Interviewer: The target is an RNA polymerase sigma factor from Bacteria candidate phyla, possibly a single domain of it.

Target sequence: MEAISDDFENLIQWAKNGDERAMTRLITIHKGLVFTIILRMTNDYDASQDLTQETFIKVFMNIKKVKNTDHLKPWICTIARNVVRDYFRKAKRNQTISFEDVKDLHGHSEIEITRKRIIIQDALAKLAERDRMLLTLAYYQGLSLKEVAEVMKMNEANVKVCIHRARKRLRKHLEGYEHELLSAS

Starting minibinder: MRRRRRLSRRIRRAFSRIYREGFDADEPSWTVIVRMLREALRLSGGDRELAEEVLREFLRRNPELMRPD

A model of the two together, with the target as the first chain:
Amino acid sequence: MEAISDDFENLIQWAKNGDERAMTRLITIHKGLVFTIILRMTNDYDASQDLTQETFIKVFMNIKKVKNTDHLKPWICTIARNVVRDYFRKAKRNQTISFEDVKDLHGHSEIEITRKRIIIQDALAKLAERDRMLLTLAYYQGLSLKEVAEVMKMNEANVKVCIHRARKRLRKHLEGYEHELLSAS
Amino acid sequence: MRRRRRLSRRIRRAFSRIYREGFDADEPSWTVIVRMLREALRLSGGDRELAEEVLREFLRRNPELMRPD
């Protein structure tokens, strides 16, 4: 096989051409990113598994639209964002969403779970969807401002301002916990 | 509509075969799912909406395919 089969450019081209192993690798590389975005947005482990699957079915169906390597990650995140937005639209017409159940899903790693994580996660859930997505992309997933701008369909200067405002709003929902949280940054 | 239902049934039969073969060969779940997607597109003549529809329903009925490998 090619000596550079793990090279991202080659991997994307093979996936576009229908190579099953290349597509599976692309999914494997990005599934953690997608799942975490969706979980931070929905606070619902079971829904997050389903929505991650939906995201990658759409990735498979549309992979030929990806222009280059630098575009792939924000492009996948855009699909995930759209899947989350559709989920919330349907959920408003349904009474099946529960945001409180996510905390119990940390059972297998609960030794490492801190009160800080629970406090921050609950505060995130109180934010408007847009602010929550901005902070999830920039703060938890470490996307560059340019990448966040691409996902959110905003100019980069606007992204900085909106993230700053979102952080302020998050901070308001963390009032009373400042001393517990400030040392961990 | 009768043609669409016949095609859906044909695709579902292919999915069942691919799923069983992947299970017997201990294939990773996403490899099996990708194979299903390719076969659905082949059988449907490139009908992406039908391929997505039938696959989404199959995975809903077979949630173990969604587990991390």

Designer: The structures and binding outcomes discussed here are all computed predictions, not measurements.

Interviewer: Can the binder's Met66Arg mutant out-bind the starting design?

Designer: Yes, it is predicted to. Met66, in the binder's tail loop, rests against the target's Gln53. Arginine keeps that contact and adds a salt bridge to the target's Asp50, which probably explains the gain. Arg66 is carried forward.

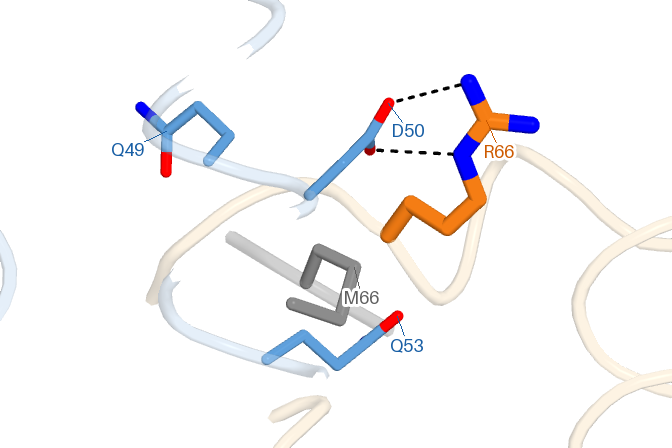
Met66Arg near the target's Gln49, Asp50 and Gln53, with the old side chain gray, the new one orange and target residues blue. Here and below, any dashes link polar atoms that lie close in one sampled model; some don't hold up in repeat predictions, and the text doesn't count them.

Interviewer: How would you describe the impact of Arg38Lys with Arg67Asp on binding?

Designer: Positive, the predictions suggest. In the binder's second helix, Lys38 retains arginine's hydrogen bond to the backbone of the target's Gly18 and its packing against Glu20 and Phe60. It also packs against Gly18 and forms a salt bridge with Glu20. In the tail, Arg67 has no stable partner, while Asp67 grazes the target's Lys31 and Gln53. Either mutation could be responsible, and both are kept.

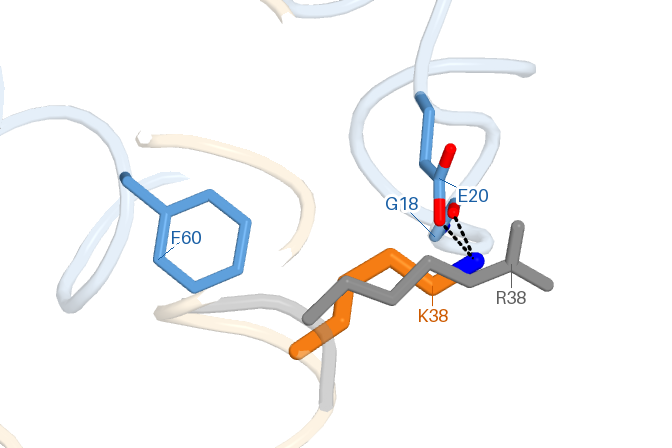
Arg38Lys with the target's Gly18, Glu20 and Phe60.

Interviewer: If you tried Val34Leu and Lys38Asp in the binder, what would you anticipate?

Designer: A steep decline in predicted binding. Leu34, in the second helix, still meets the target's Met23 and Phe60 but loses valine's contact with Glu20. Asp38 touches only Phe60, giving up the hydrogen bond to Gly18 and the salt bridge to Glu20. A short acid plausibly suits that acidic neighbor poorly, though leucine may share the blame. Both are dropped.

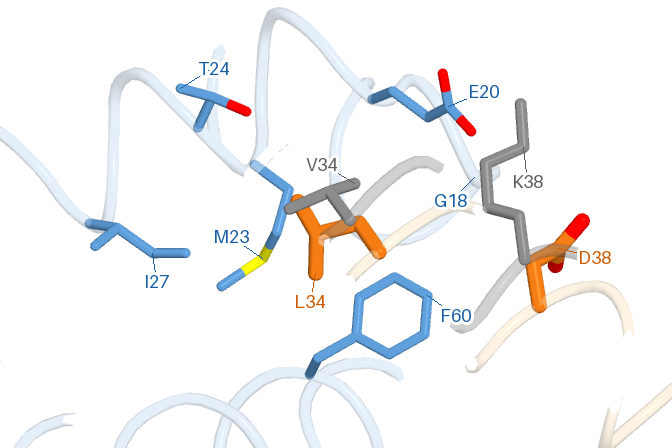
Val34Leu and Lys38Asp with the target's Gly18, Glu20, Met23, Thr24, Ile27 and Phe60.

Interviewer: Can the Glu52Arg mutant out-bind the best design so far?

Designer: No, it ties in the predictions. Either side chain at this position in the binder's third helix lies against the target's Met61. Arginine brings a positive charge near the target's Lys58, but the binder's Arg56 ceases to sit near that lysine, so the effects may cancel. Glu52 stays.

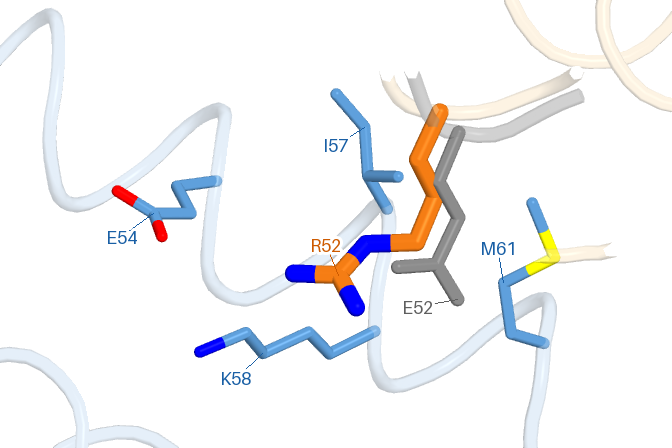
Glu52Arg with the target's Glu54, Ile57, Lys58 and Met61.

Interviewer: What impact do Leu41Ala and Pro68Ser have together?

Designer: A negative one on modelled binding. Leu41, in the binder's second helix, covers the target's Phe60 and Met61, while alanine holds neither. Ser68 loses proline's light touch on the target's Gln49. The binder's Lys38 salt bridge and Arg48 hydrogen bond to the target's backbone also go, although its Glu52 now pairs with the target's Lys58. Lost hydrophobic packing is a plausible cause, but the mutations can't be separated. Neither is kept.

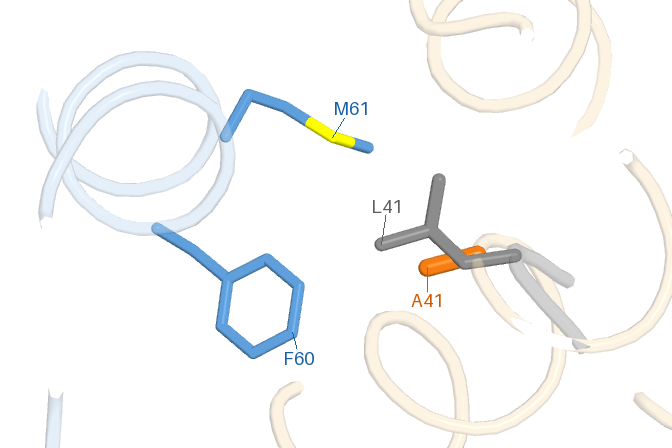
Leu41Ala with the target's Phe60 and Met61.

Interviewer: What would you anticipate from Leu59Phe?

Designer: A decline in predicted binding. In the binder's third helix, both leucine and phenylalanine lean on the target's Gln53. The mutant even gains a backbone hydrogen bond from binder Thr31 to target Thr24, and a salt bridge from binder Glu52 to target Lys58. The contacts don't explain the loss. Leu59 stays.

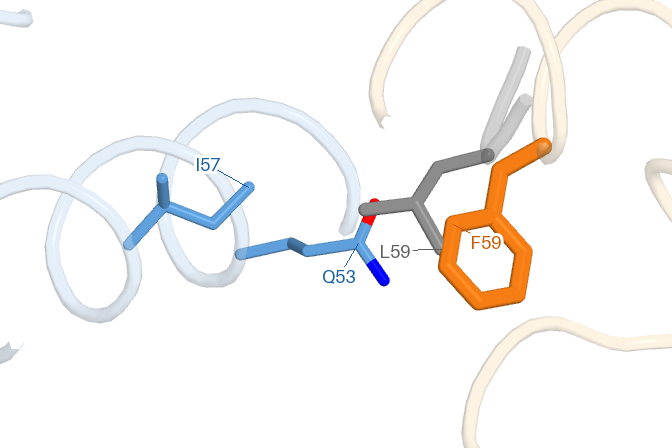
Leu59Phe with the target's Gln53 and Ile57.

Interviewer: Can Glu57Lys with Arg66Met out-bind the best design so far?

Designer: No, it is predicted to fall short. Binder position 57, in the third helix, has no lasting target contact either way. Met66 only brushes the target's Asp50 and Gln53, so the salt bridge is gone, as is the backbone hydrogen bond from binder Leu65 to Gln53. That fits the earlier gain from arginine alone, though Lys57 may contribute. Both are discarded.

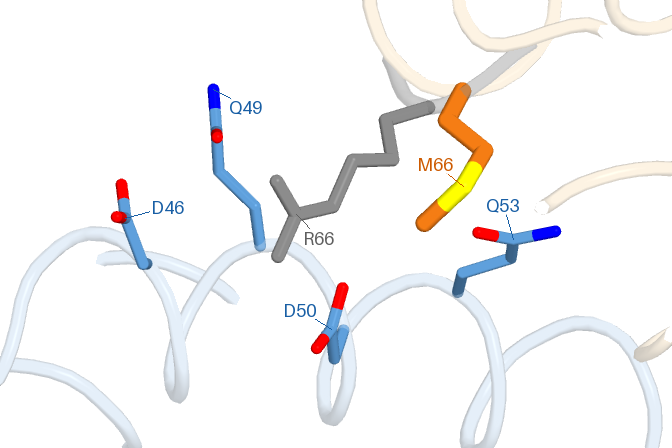
Arg66Met with the target's Asp46, Gln49, Asp50 and Gln53.

Interviewer: How would you describe the impact of Arg48Trp?

Designer: Strongly negative, by the predictions. Arg48, in the binder's third helix, packs against the target's Met61 and hydrogen-bonds to its backbone and to Asn62. Tryptophan lies against Phe60 and Met61 but makes neither bond, and the binder's Leu41 loses Met61. This spot seems to prefer a flexible hydrogen-bond donor to a bulky ring, so tryptophan is rejected.

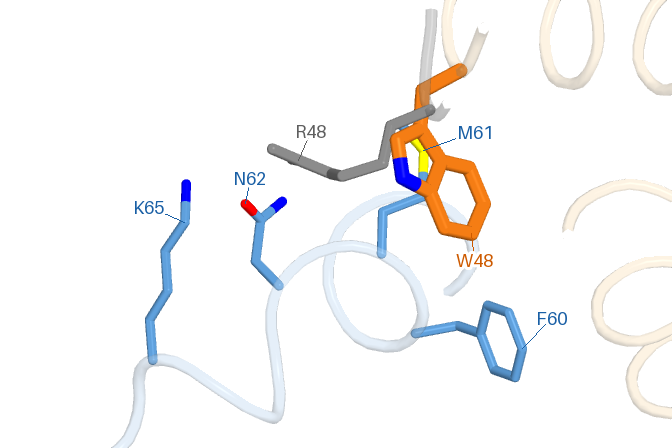
Arg48Trp with the target's Phe60, Met61, Asn62 and Lys65.

Interviewer: If you tried Pro28Gly with Arg48Lys, what would you anticipate?

Designer: An improvement in computed binding. Binder loop position 28 has no regular target contact before or after. Lys48 keeps the packing and backbone hydrogen bond at the target's Met61, gives up Asn62, and here sits clear of the target's positive Lys65. The binder's Glu52 gains contact with the target's Ile57, while its Lys38 loses Phe60 and the Glu20 salt bridge. Less repulsion or a more flexible loop might help, but neither is isolated. Both mutations go forward.

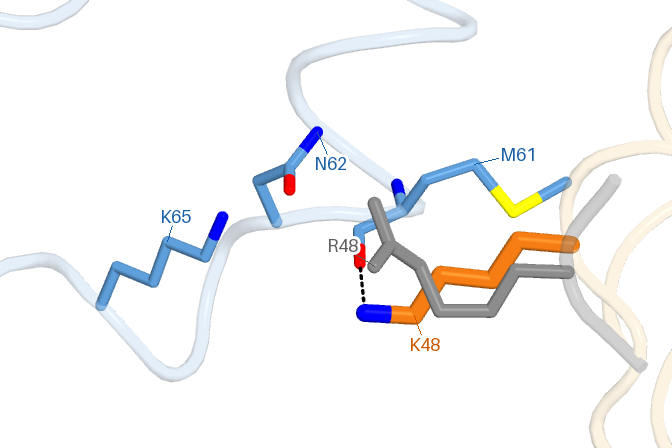
Arg48Lys with the target's Met61, Asn62 and Lys65.

Interviewer: Can the Leu37Ala mutant out-bind the best design so far?

Designer: Yes, it can, according to the predictions. Leu37, in the binder's second helix, touches the target's Ile57 and Phe60, and alanine keeps only Phe60. Around it, however, binder Lys38 regains Phe60, binder Ala51 meets the target's Met61, and binder Glu52 shifts from Met61 to Lys58. I infer that a smaller side chain lets the helices settle better against the target. Ala37 is kept.

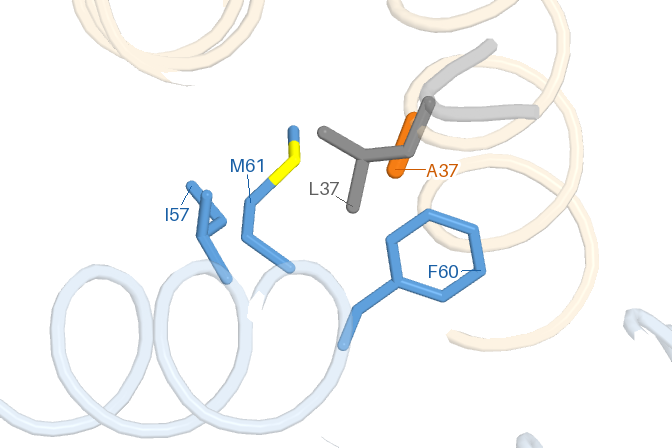
Leu37Ala with the target's Ile57, Phe60 and Met61.

Interviewer: What is the impact of Glu52Arg combined with Asp69Phe?

Designer: Negative for predicted binding. The binder's Glu52 now has a salt bridge to the target's Lys58, which arginine replaces with like charges side by side. At the binder's tip, Asp69 skims the target's Lys31 and Gly32, whereas phenylalanine packs against those and Phe35, and its backbone hydrogen-bonds to Tyr45. Binder Arg56 and Leu59 lose some packing. The lost bridge, absent when Glu52Arg tied earlier, may be the cost. Neither mutation is kept.

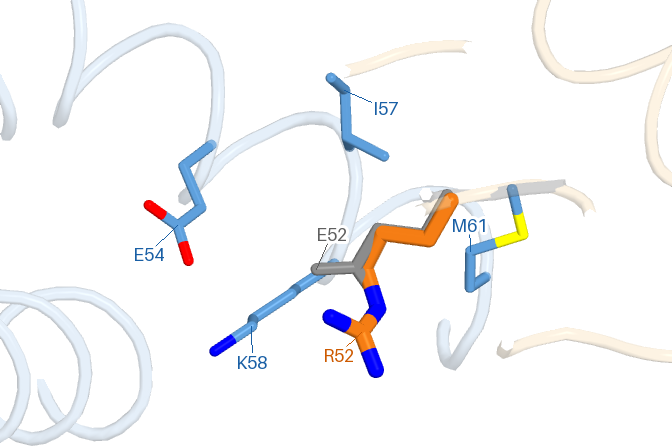
Glu52Arg with the target's Glu54, Ile57, Lys58 and Met61.

Interviewer: What would you anticipate from Leu43Ile with Asp69Phe?

Designer: Essentially no change in modelled binding. Position 43, in the binder's second helix, doesn't engage the target with either residue. Phe69 trades aspartate's faint contacts for packing against the target's Phe35, with no evident benefit. The pair is set aside.

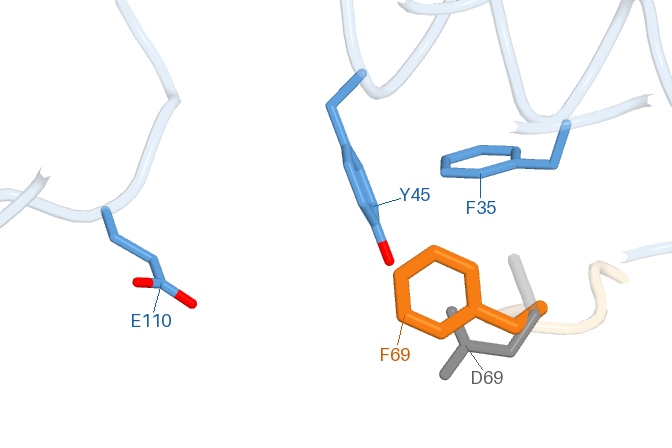
Asp69Phe with the target's Phe35, Tyr45 and Glu110.

Interviewer: Can Val32Ile with Asp69Phe out-bind the best design so far?

Designer: No, a tie is predicted. Binder position 32, also in the second helix, stays out of steady contact, while Phe69 rests on the target's Lys31 and Phe35. A chain end may be too mobile to profit from such packing. Neither mutation is adopted.

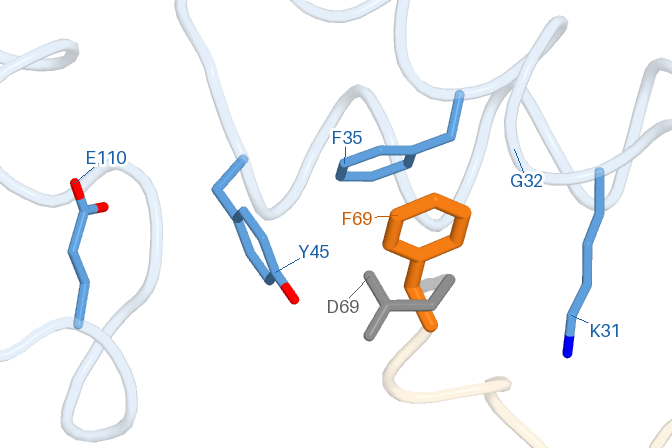
Asp69Phe with the target's Lys31, Gly32, Phe35, Tyr45 and Glu110.

Interviewer: How would you describe the impact of Ala37Phe?

Designer: Sharply negative, the predictions say. Alanine touches only the target's Phe60, while the ring reaches Ile57, Phe60 and Met61. Yet the neighboring contacts that came with alanine vanish: binder Lys38 with Phe60, binder Ala51 with Met61, and binder Glu52 with Lys58. The ring probably wedges the surfaces apart. Ala37 stays.

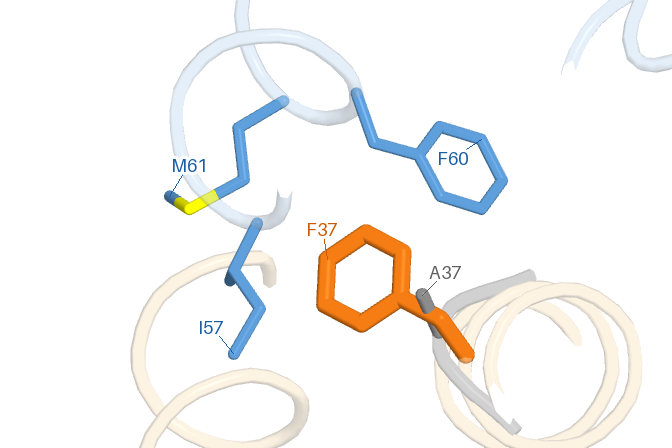
Ala37Phe with the target's Ile57, Phe60 and Met61.

Interviewer: If you tried Asp69Tyr alone, what would you anticipate?

Designer: About the same predicted binding. Tyrosine swaps aspartate's glancing contacts with the target's Lys31 and Gly32 for packing on Phe35, and the backbone of binder Pro68 hydrogen-bonds to the target's Tyr45. Again, an aromatic tip seems to add little, and Asp69 remains.

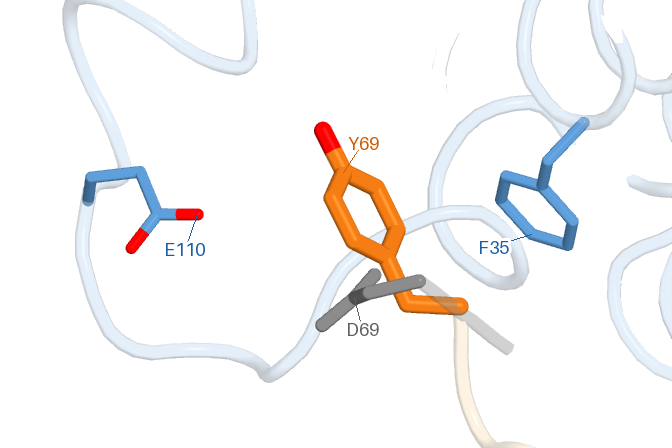
Asp69Tyr with the target's Phe35 and Glu110.

Interviewer: Can Arg2Ser with Glu39Arg out-bind the best design so far?

Designer: No, it falls short in the predictions. These positions, in the binder's first and second helices, have no persistent target contact before or after. Elsewhere, binder Glu52 loses the target's Ile57, and binder Arg56 stops packing against Glu54 and lies near the like-charged Lys58 instead of Lys90. Any effect looks indirect, and the contacts don't reveal its source. Both are dropped.

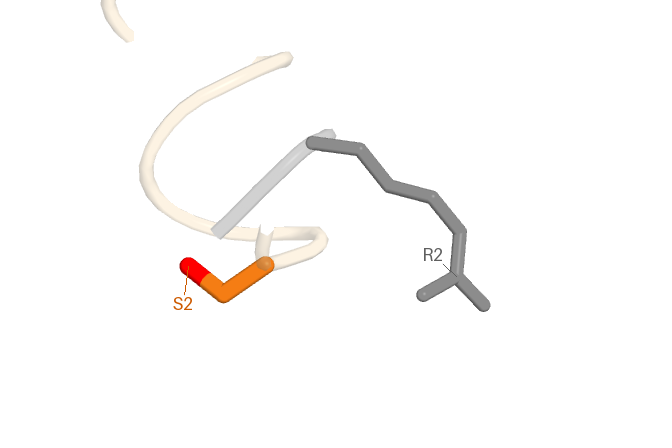
Arg2Ser, with no target residue close enough to be drawn.

Interviewer: What impact do Ala37Tyr and Pro68Val have?

Designer: A heavily negative one on predicted binding. Beforehand, binder Ala37 sits against the target's Phe60, and binder Pro68 against its Phe35, Tyr45 and Gln49. The mutant can't be placed reliably on the target, so its contacts are unknown. Crowding by tyrosine would fit the phenylalanine result at position 37, but losing proline could matter too. Neither is kept.

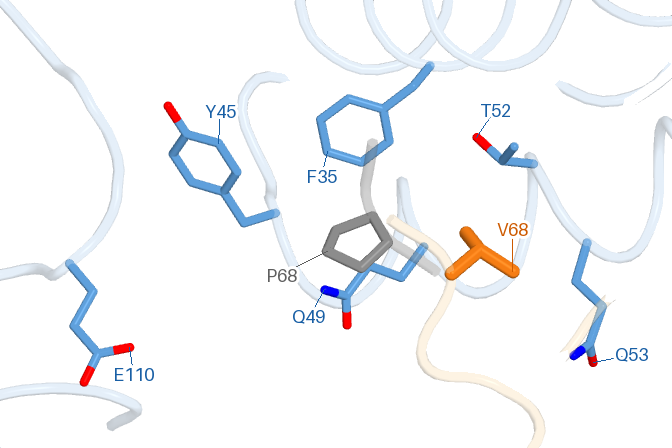
Pro68Val with the target's Phe35, Tyr45, Gln49, Thr52, Gln53 and Glu110.

Interviewer: Which design is best overall?

Designer: The one carrying Pro28Gly, Leu37Ala, Arg38Lys, Arg48Lys, Met66Arg and Arg67Asp. It is predicted to bind far better than the start, and its interface is modelled with confidence.

Final sequence: MRRRRRLSRRIRRAFSRIYREGFDADEGSWTVIVRMAKEALRLSGGDKELAEEVLREFLRRNPELRDPD

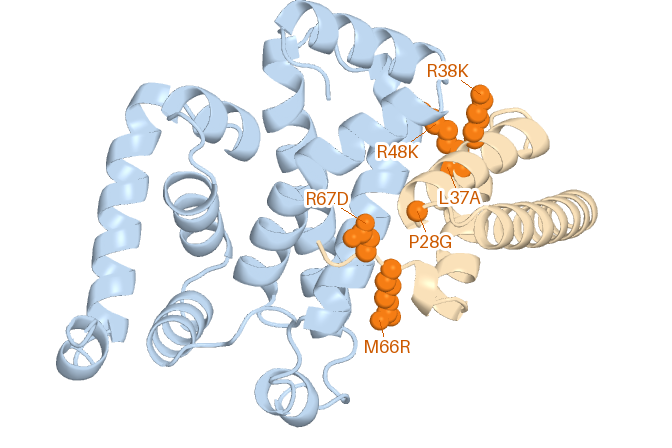
The whole final complex, with the target pale blue, the binder pale orange and side chains that differ from the start as orange spheres.

Interviewer: What does this target want from a binder?

Designer: The predictions favor a closely fitted hydrophobic center. The binder's Trp30 lies against the target's Ile27, Gln53 and Phe56, its Val34 against Met23, its Ala51 against Met61, its Leu55 against Ile57 and its Leu59 against Gln53, though Trp30, Ala51 and Leu55 are never varied. Opposite the target's Phe60, binder position 37 does best small: alanine beats leucine, and phenylalanine fares far worse.

Around that center, they favor complementary charges: binder Arg35 and Lys38 for the target's Glu20, Glu52 for its Lys58, Arg56 for its Glu54, Arg66 for its Asp50 and Asp67 for its Lys31. Binder position 48 suits a flexible residue such as lysine beside the target's Met61, and binder Pro68 fits against the target's Phe35, Tyr45 and Gln49.

They argue against large rings at binder positions 37, 48 and 59 and, less certainly because these mutations come in pairs, against an acid at 38 or trimming Leu41. An aromatic residue at position 69 adds contacts but no predicted advantage.